The surface that this antibody Fv covered on ClpS, the ATP-dependent Clp protease adapter protein from Mycobacteriales, spanned strands, neighboring loops and parts of helices, mixing aromatic and aliphatic side chains with charged ones.

Target sequence: MSSPSAPLATPDVELDVHTLSSENLPWLCIVWDDPVNLMSYVTYVFQTVLGFSKKRATELMMQVHTEGKAVVSSGEKDKVEGDVKKLHTAGLWATMQQAG

Starting design: VH: EVQLVESGPGLVKPSETLSLTCTVSRFSVSDYAWTWIRQPPGKGLEWIGGIFSKGSTFYSSWAKSRVTISVDTSKNQFSLKLSSVTAADTAVYYCARLGGRRGSSHYRFDLWGQGTLVTVSS VL: DIQMTQSPSSLSASVGDRVTITCQSIKSSSFNFGGWYQQKPGKAPKLLIYETDKLQSGVPSRFSGSGSGTDFTLTISSLQPEDFATYYCAGLDLFTIRWTFGQGTKVEIK

Backbone model:
Amino acid sequence: MSSPSAPLATPDVELDVHTLSSENLPWLCIVWDDPVNLMSYVTYVFQTVLGFSKKRATELMMQVHTEGKAVVSSGEKDKVEGDVKKLHTAGLWATMQQAG
Amino acid sequence: EVQLVESGPGLVKPSETLSLTCTVSRFSVSDYAWTWIRQPPGKGLEWIGGIFSKGSTFYSSWAKSRVTISVDTSKNQFSLKLSSVTAADTAVYYCARLGGRRGSSHYRFDLWGQGTLVTVSS
Amino acid sequence: DIQMTQSPSSLSASVGDRVTITCQSIKSSSFNFGGWYQQKPGKAPKLLIYETDKLQSGVPSRFSGSGSGTDFTLTISSLQPEDFATYYCAGLDLFTIRWTFGQGTKVEIK
Repeated sequence: MSSPSAPLATPDVELDVHTLSSENLPWLCIVWDDPVNLMSYVTYVFQTVLGFSKKRATELMMQVHTEGKAVVSSGEKDKVEGDVKKLHTAGLWATMQQAG
Repeated sequence: EVQLVESGPGLVKPSETLSLTCTVSRFSVSDYAWTWIRQPPGKGLEWIGGIFSKGSTFYSSWAKSRVTISVDTSKNQFSLKLSSVTAADTAVYYCARLGGRRGSSHYRFDLWGQGTLVTVSS
Repeated sequence: DIQMTQSPSSLSASVGDRVTITCQSIKSSSFNFGGWYQQKPGKAPKLLIYETDKLQSGVPSRFSGSGSGTDFTLTISSLQPEDFATYYCAGLDLFTIRWTFGQGTKVEIK
């Protein structure tokens, strides 16, 4: 079972002594709860825009619903910028920030 | 007919907290996102921040350290608190609905209150 | 934060004139155009144009919007007495969900 987006891209505190530049930390794409969008629509967007299985998309949607937000993508800045733009085009609230 | 009404003290002393409430009529505060915008006398509009019904907030870069926006669903209201005010915070304060959109990335301020002047003076 | 620059800051015009106002963003990759707003003295702003070129309900057809990327234009094809007002563009930083207004353009009677 792969869960490439299940682990949040958080920096390991023990590694910061040897990696001094925050420029190398991954970026995070965060989707926020939005009362305008239906839960089934959010699940659909996670599947079609981000490529998740229905099971994983449902888990992330439930996290957005119950916790107000979820990290749905991580990686290099350009990748995450693209994901944020696609999510906004689909009508979801998404932001990005660098891990750490 | 007026559907968003700002209320609160019109005069606030420096260093104190400015506190405003927006009362929403004919719409549930839970169905939309809401925002605060201000305008110093003779100057342009300045976006302060906004809130979704589940309490997620987004703020302008300057507002993050001083502003709290909250919603009270039982009173159908949302509120602004701005701490440590100075004369630079004197402005007309507007509440507005952040309207739009299912399946669209285009957001807009489609409903505004009439505004209330808050003066910061000793 | 996105910075929006409107041009001109003010203009004088006569009833019947064609008026053009521009809005430019410094950032293109994170930018989404937030529309045009009209404000008369002592009144709240009013949404005119959204999605670059779509009229809000109740806005007269003499108002039109255009643009792409970072450059956007509001046009009033034949200025009417009720159009003397200050006009603002708005922009959204998609990555942080933060709005910014342009500085405004005051349209005055010549």

All structures and effects on binding were computed, not measured, with each verdict reflecting how a structure prediction model rated the interface. Numbering ran sequentially along each chain. Binder residues are marked HC (heavy chain) or LC (light chain), and unmarked residues belong to ClpS.

At the start, HC F52, HC L98, HC Y107, LC I97 and LC W99 gathered around W93. HC K54 formed a salt bridge with D33, HC R102 lay against V36 and L38, and LC F95 rested among E81, V84, K85 and M96.

The first candidate combined Y to H at HC position 107 with S to G at LC position 29 and was predicted to be neutral. Histidine lay against W93 as tyrosine had. The hydrogen bond from LC position 29 to K85 used the binder's backbone, which probably made the serine side chain dispensable. Neither substitution was kept.

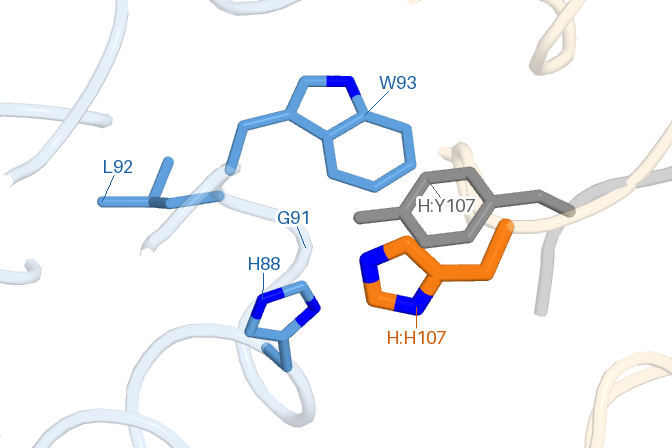
Y to H at HC position 107 beside H88, G91, L92 and W93, with the old side chain gray, the new one orange and target residues blue. In every panel, a dashed line is a polar contact in that particular model; some don't hold up in repeat predictions, and the text doesn't count them.

D to H at HC position 31 with Y to F at HC position 107 ranked about level with the starting design and was set aside. HC position 31 traded a glancing contact with V36 for one with P35. The phenylalanine kept W93 and also met H88, suggesting that a ring without a hydroxyl sufficed here.

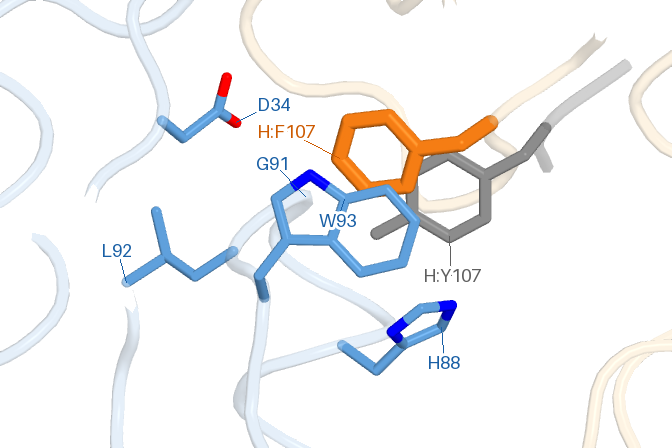
Y to F at HC position 107, with D34, H88 and W93.

G to K at HC position 100 was predicted to be beneficial. Glycine had made no lasting contact, whereas lysine formed a salt bridge with D34 and leaned on V36. Hydrogen bonds also appeared from the HC G103 backbone to N37, from HC S105 to the H88 backbone and from HC Y107 to D34, although HC L98 left W93. Pairing a positive charge with the acidic target loop plausibly helped settle CDR-H3. This became the working design.

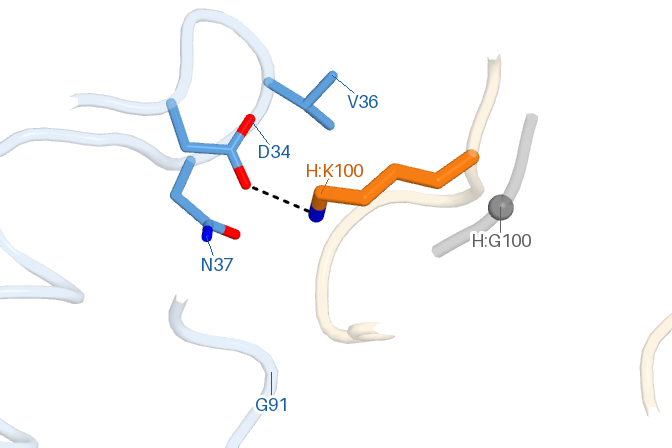
G to K at HC position 100, with D34, V36, N37 and G91.

F to W at HC position 52 left the ranking essentially unchanged and was not adopted. The larger ring sat against W93 just as phenylalanine had, so extra aromatic bulk seemed to fit without adding anything.

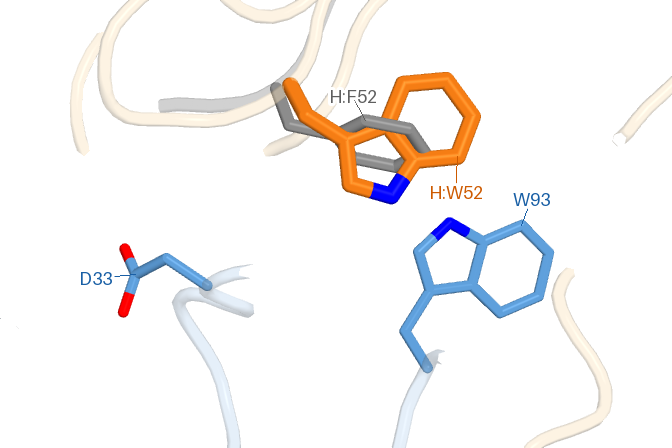
F to W at HC position 52, near D33 and W93.

A candidate with F to S at HC position 52 and S to R at HC position 105 ranked far worse. In the working design, HC F52 met W93, and HC S105 sat against H88 and hydrogen-bonded to its backbone. The variant could not be placed reliably, so its contacts were unknown. Losing the ring, crowding H88 with a long charged side chain, or both could have been responsible.

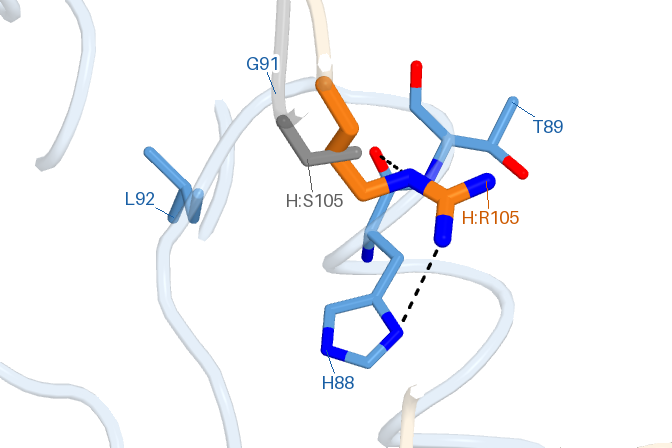
S to R at HC position 105, with H88, T89, G91 and L92.

F to G at HC position 52 with L to T at LC position 94 was far inferior by the score. No dependable model of the complex emerged. Glycine removed the ring that had met W93, while threonine offered H88 less nonpolar surface than leucine had. Lost hydrophobic contact was a reasonable explanation, but the two effects could not be separated.

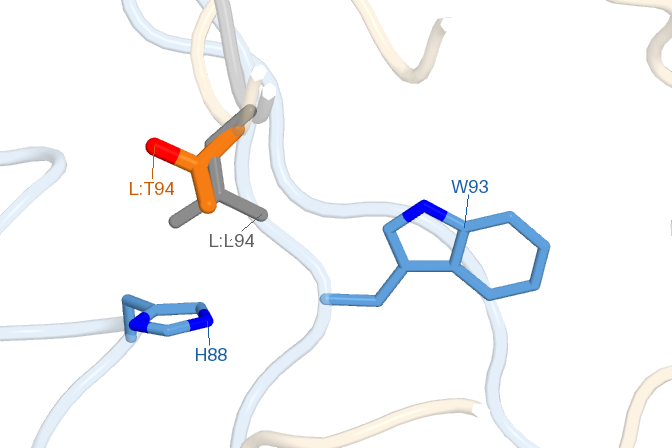
L to T at LC position 94, beside H88 and W93.

L to I at LC position 94 and I to L at LC position 97 together ranked far better. LC I94 retained H88 and added K85, while LC L97 kept W93 and T95. Elsewhere, HC F52 reached W32, HC S105 reached T89 and LC F95 regained K85. HC S53 left P35, and the hydrogen bonds from HC S105 to H88 and HC Y107 to D34 disappeared. Since only side-chain branching changed, a closer fit of CDR-L3 against helix and strand seemed likely, though neither substitution could be credited alone. Both entered the working design.

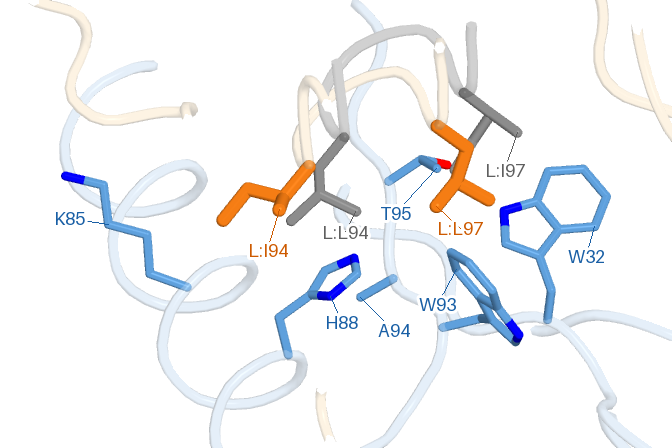
L to I at LC position 94 and I to L at LC position 97, with W32, K85, H88, W93 and T95.

R to K at LC position 98 was predicted to be neutral, and the working design stayed as it was. Neither side chain engaged ClpS consistently, and the positive charge was preserved.

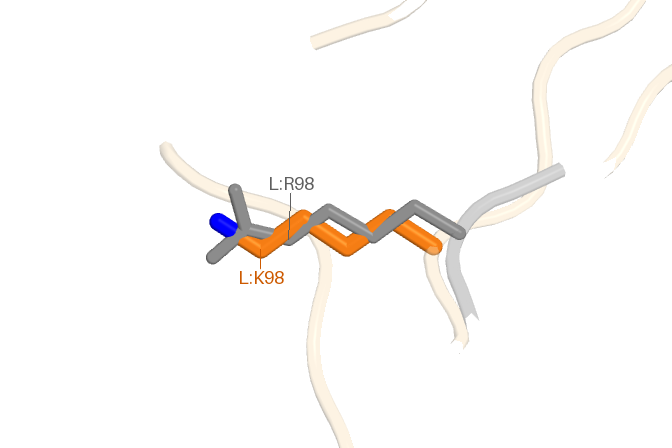
R to K at LC position 98, with no target residue near enough to draw.

G to S at HC position 55, combined with R to K at LC position 98, was superior by the score. Serine brushed T66, E67 and G68, where glycine had had no stable contact, and LC K98 still had no regular partner. HC S56 left W32 and gained a hydrogen bond to the G68 backbone, and LC W99 returned to W93. HC K54 lost its salt bridge to D33 and its bond to the H65 backbone. Because the lysine substitution alone had been neutral, the serine probably drove the gain, perhaps by repositioning CDR-H2. Both were carried forward.

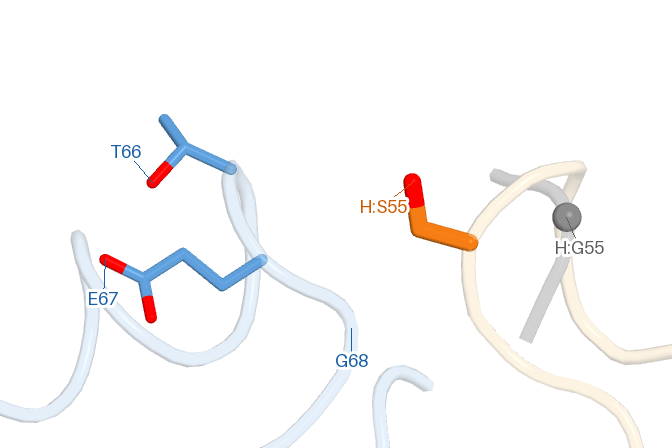
G to S at HC position 55 near T66, E67 and G68, with the old binder overlaid on the new pose.

With F to R at HC position 52, the next candidate ranked far worse. Phenylalanine had by now nestled among W32, D33, P35 and W93, and the arginine variant had no trustworthy placement. A flexible, charged side chain was presumably a poor match for this largely nonpolar patch, despite the aspartates nearby.

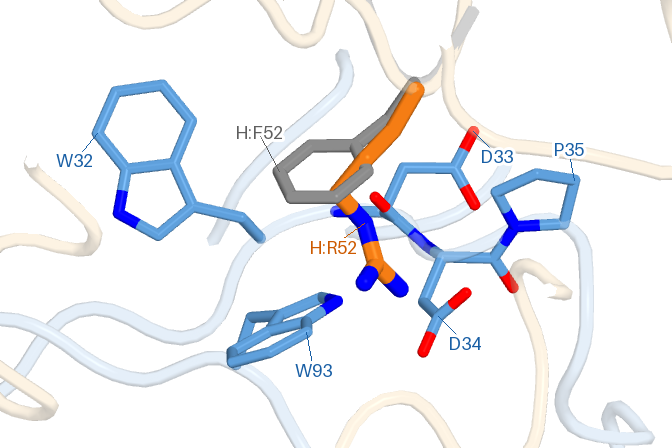
F to R at HC position 52, overlaid on the earlier design's pose with W32, D33, D34, P35 and W93.

S to L at HC position 55 plus S to R at HC position 56 was predicted to be strongly deleterious. Leucine lost the light contact with T66, E67 and G68. Arginine gave up the hydrogen bond to G68 and lay against W32, close to the positive charge of K69, while HC K100 came away from W93. Charge repulsion and excess bulk may both have contributed.

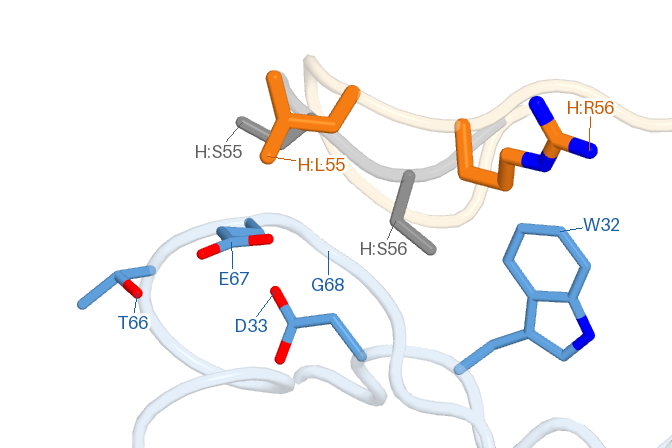
S to L at HC position 55 and S to R at HC position 56, with W32, D33, T66, E67 and G68.

The pairing of D to S at HC position 31 and L to R at LC position 97 was far inferior by the score. HC position 31 still grazed P35 and V36. Arginine kept W93 and T95 but lost leucine's contact with W32. HC K100 and LC W99 both left W93, although HC F58 reached it, HC F52 met D34 and HC K100 hydrogen-bonded to N37. A charge beside the tryptophans seemed the likelier problem, but it was not tested alone.

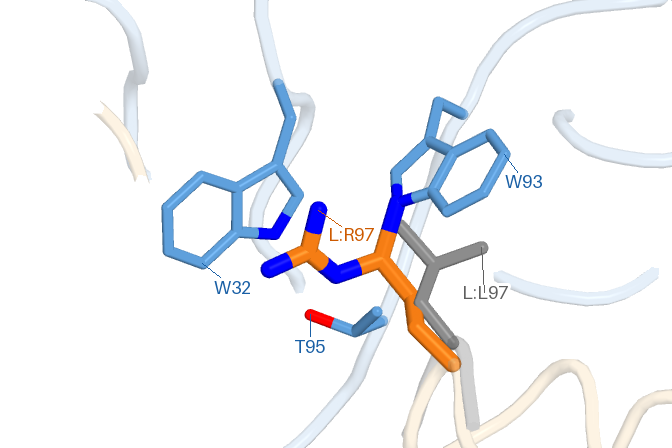
L to R at LC position 97, with W32, W93 and T95.

S to T at HC position 55 with G to F at HC position 103 ranked worse. Threonine skimmed E67 and G68 but no longer T66, and HC S53 lost its hydrogen bond to D33. Phenylalanine preserved the backbone bond to N37 and added contact with Y41. That extra surface apparently failed to offset a disturbed CDR-H2 or the loss of glycine's flexibility.

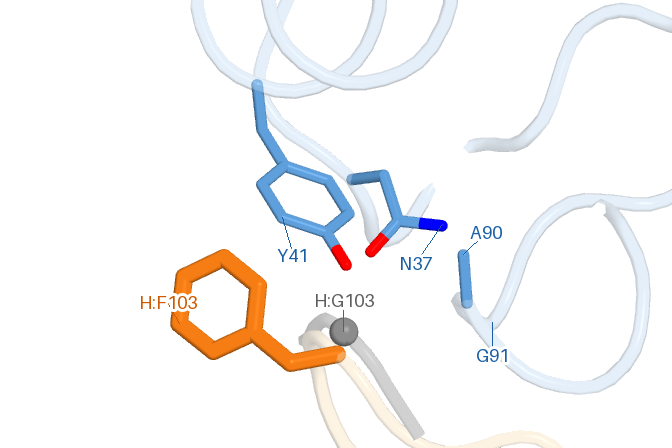
G to F at HC position 103, with N37, Y41, A90 and G91.

S to P at HC position 56 and F to D at LC position 95 were together predicted to be highly deleterious. The modelled complex was too uncertain to read. HC S56 had hydrogen-bonded to G68, while LC F95 had covered E81, V84, K85 and M96 and paired backbone to backbone with M96. Proline could have distorted CDR-H2, and aspartate would have brought a negative charge near E81 and nonpolar side chains.

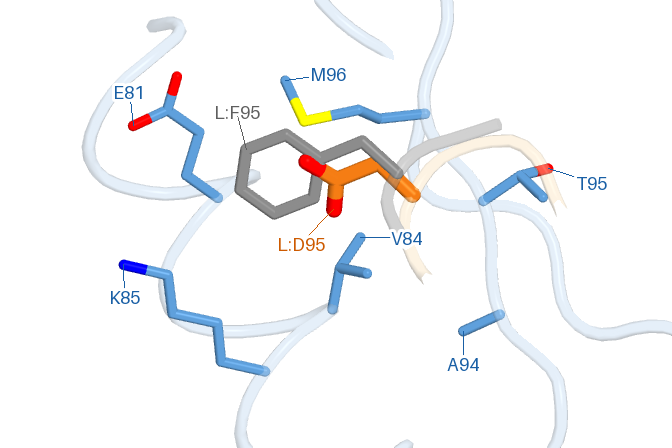
F to D at LC position 95, overlaid on the earlier design's pose with E81, V84, K85 and M96.

A candidate carrying Y to S at HC position 32 and S to T at HC position 56 was comparable by the score and was not retained. HC position 32, already peripheral, still grazed P35 but no longer V36. Threonine met W32 in place of G68, HC F58 gained T95, and HC Y107 left W93. These exchanges may have roughly cancelled.

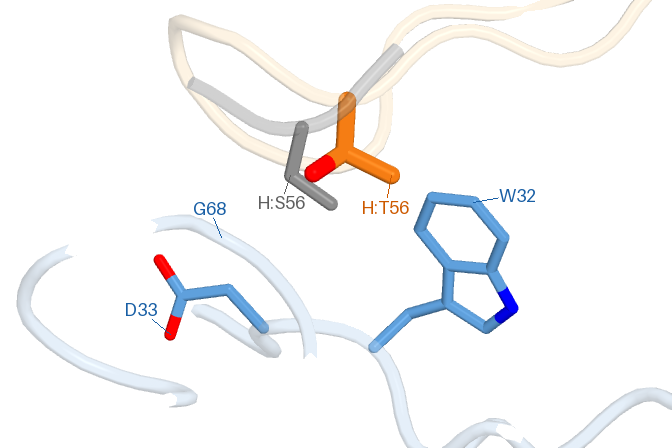
S to T at HC position 56, with W32, D33 and G68.

S to Y at HC position 105 ranked far worse. Tyrosine kept serine's contact with H88 and added T89, so the contacts did not explain the drop. A bulky side chain may have been hard to accommodate against this helix, which would also fit the earlier candidate with arginine here.

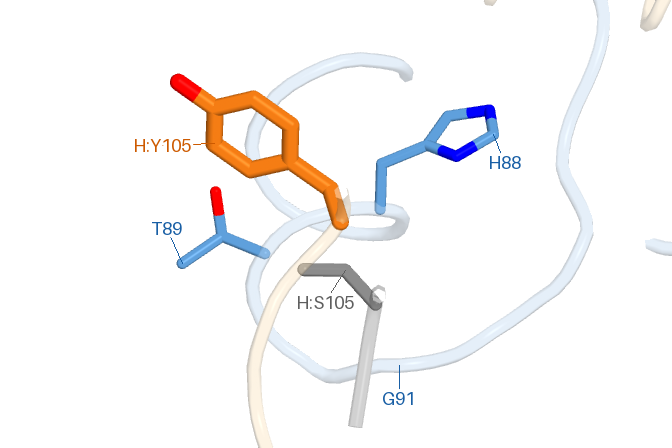
S to Y at HC position 105, with H88, T89 and G91.

The best design overall ranked far better than the start and had a confidently predicted interface. It carried G to S at HC position 55, G to K at HC position 100, L to I at LC position 94, I to L at LC position 97 and R to K at LC position 98.

Final design: VH: EVQLVESGPGLVKPSETLSLTCTVSRFSVSDYAWTWIRQPPGKGLEWIGGIFSKSSTFYSSWAKSRVTISVDTSKNQFSLKLSSVTAADTAVYYCARLGKRRGSSHYRFDLWGQGTLVTVSS VL: DIQMTQSPSSLSASVGDRVTITCQSIKSSSFNFGGWYQQKPGKAPKLLIYETDKLQSGVPSRFSGSGSGTDFTLTISSLQPEDFATYYCAGLDIFTLKWTFGQGTKVEIK

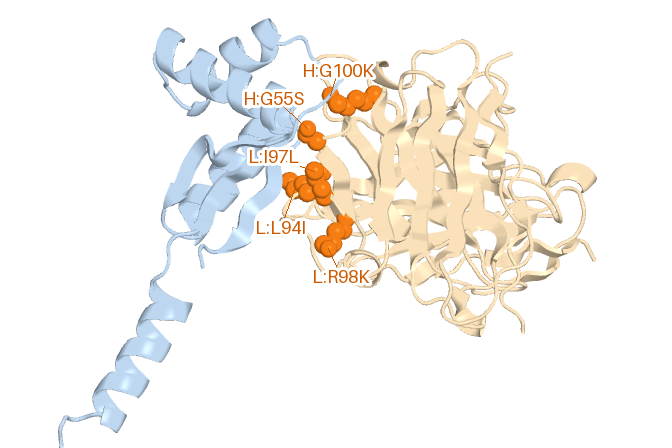
The whole final complex, with ClpS pale blue, the binder pale orange and side chains that differ from the start as orange spheres.

The predictions favored a binder that surrounded W93 and neighboring W32 with aromatic and aliphatic side chains: phenylalanine or tryptophan at HC position 52, a ring at HC position 107, LC L97 and LC W99. Along the helix bearing K85 and H88, they favored hydrophobic LC I94 and LC F95, the latter also bonding to the M96 backbone. On the loop from D33 to L38, they favored a lysine at HC position 100 to pair with D34, alongside hydrogen bonds from HC S53, HC R102 and the HC G103 backbone. Small polar residues suited HC positions 55, 56 and 105.

The clearest things to avoid were arginine at HC position 52 and tyrosine at HC position 105, each predicted to be strongly deleterious alone. Paired substitutions argued, less directly, against removing the ring at HC position 52, adding large side chains at HC positions 55 or 103, placing arginine or proline at HC position 56, and putting charge into the nonpolar contacts at LC positions 95 and 97.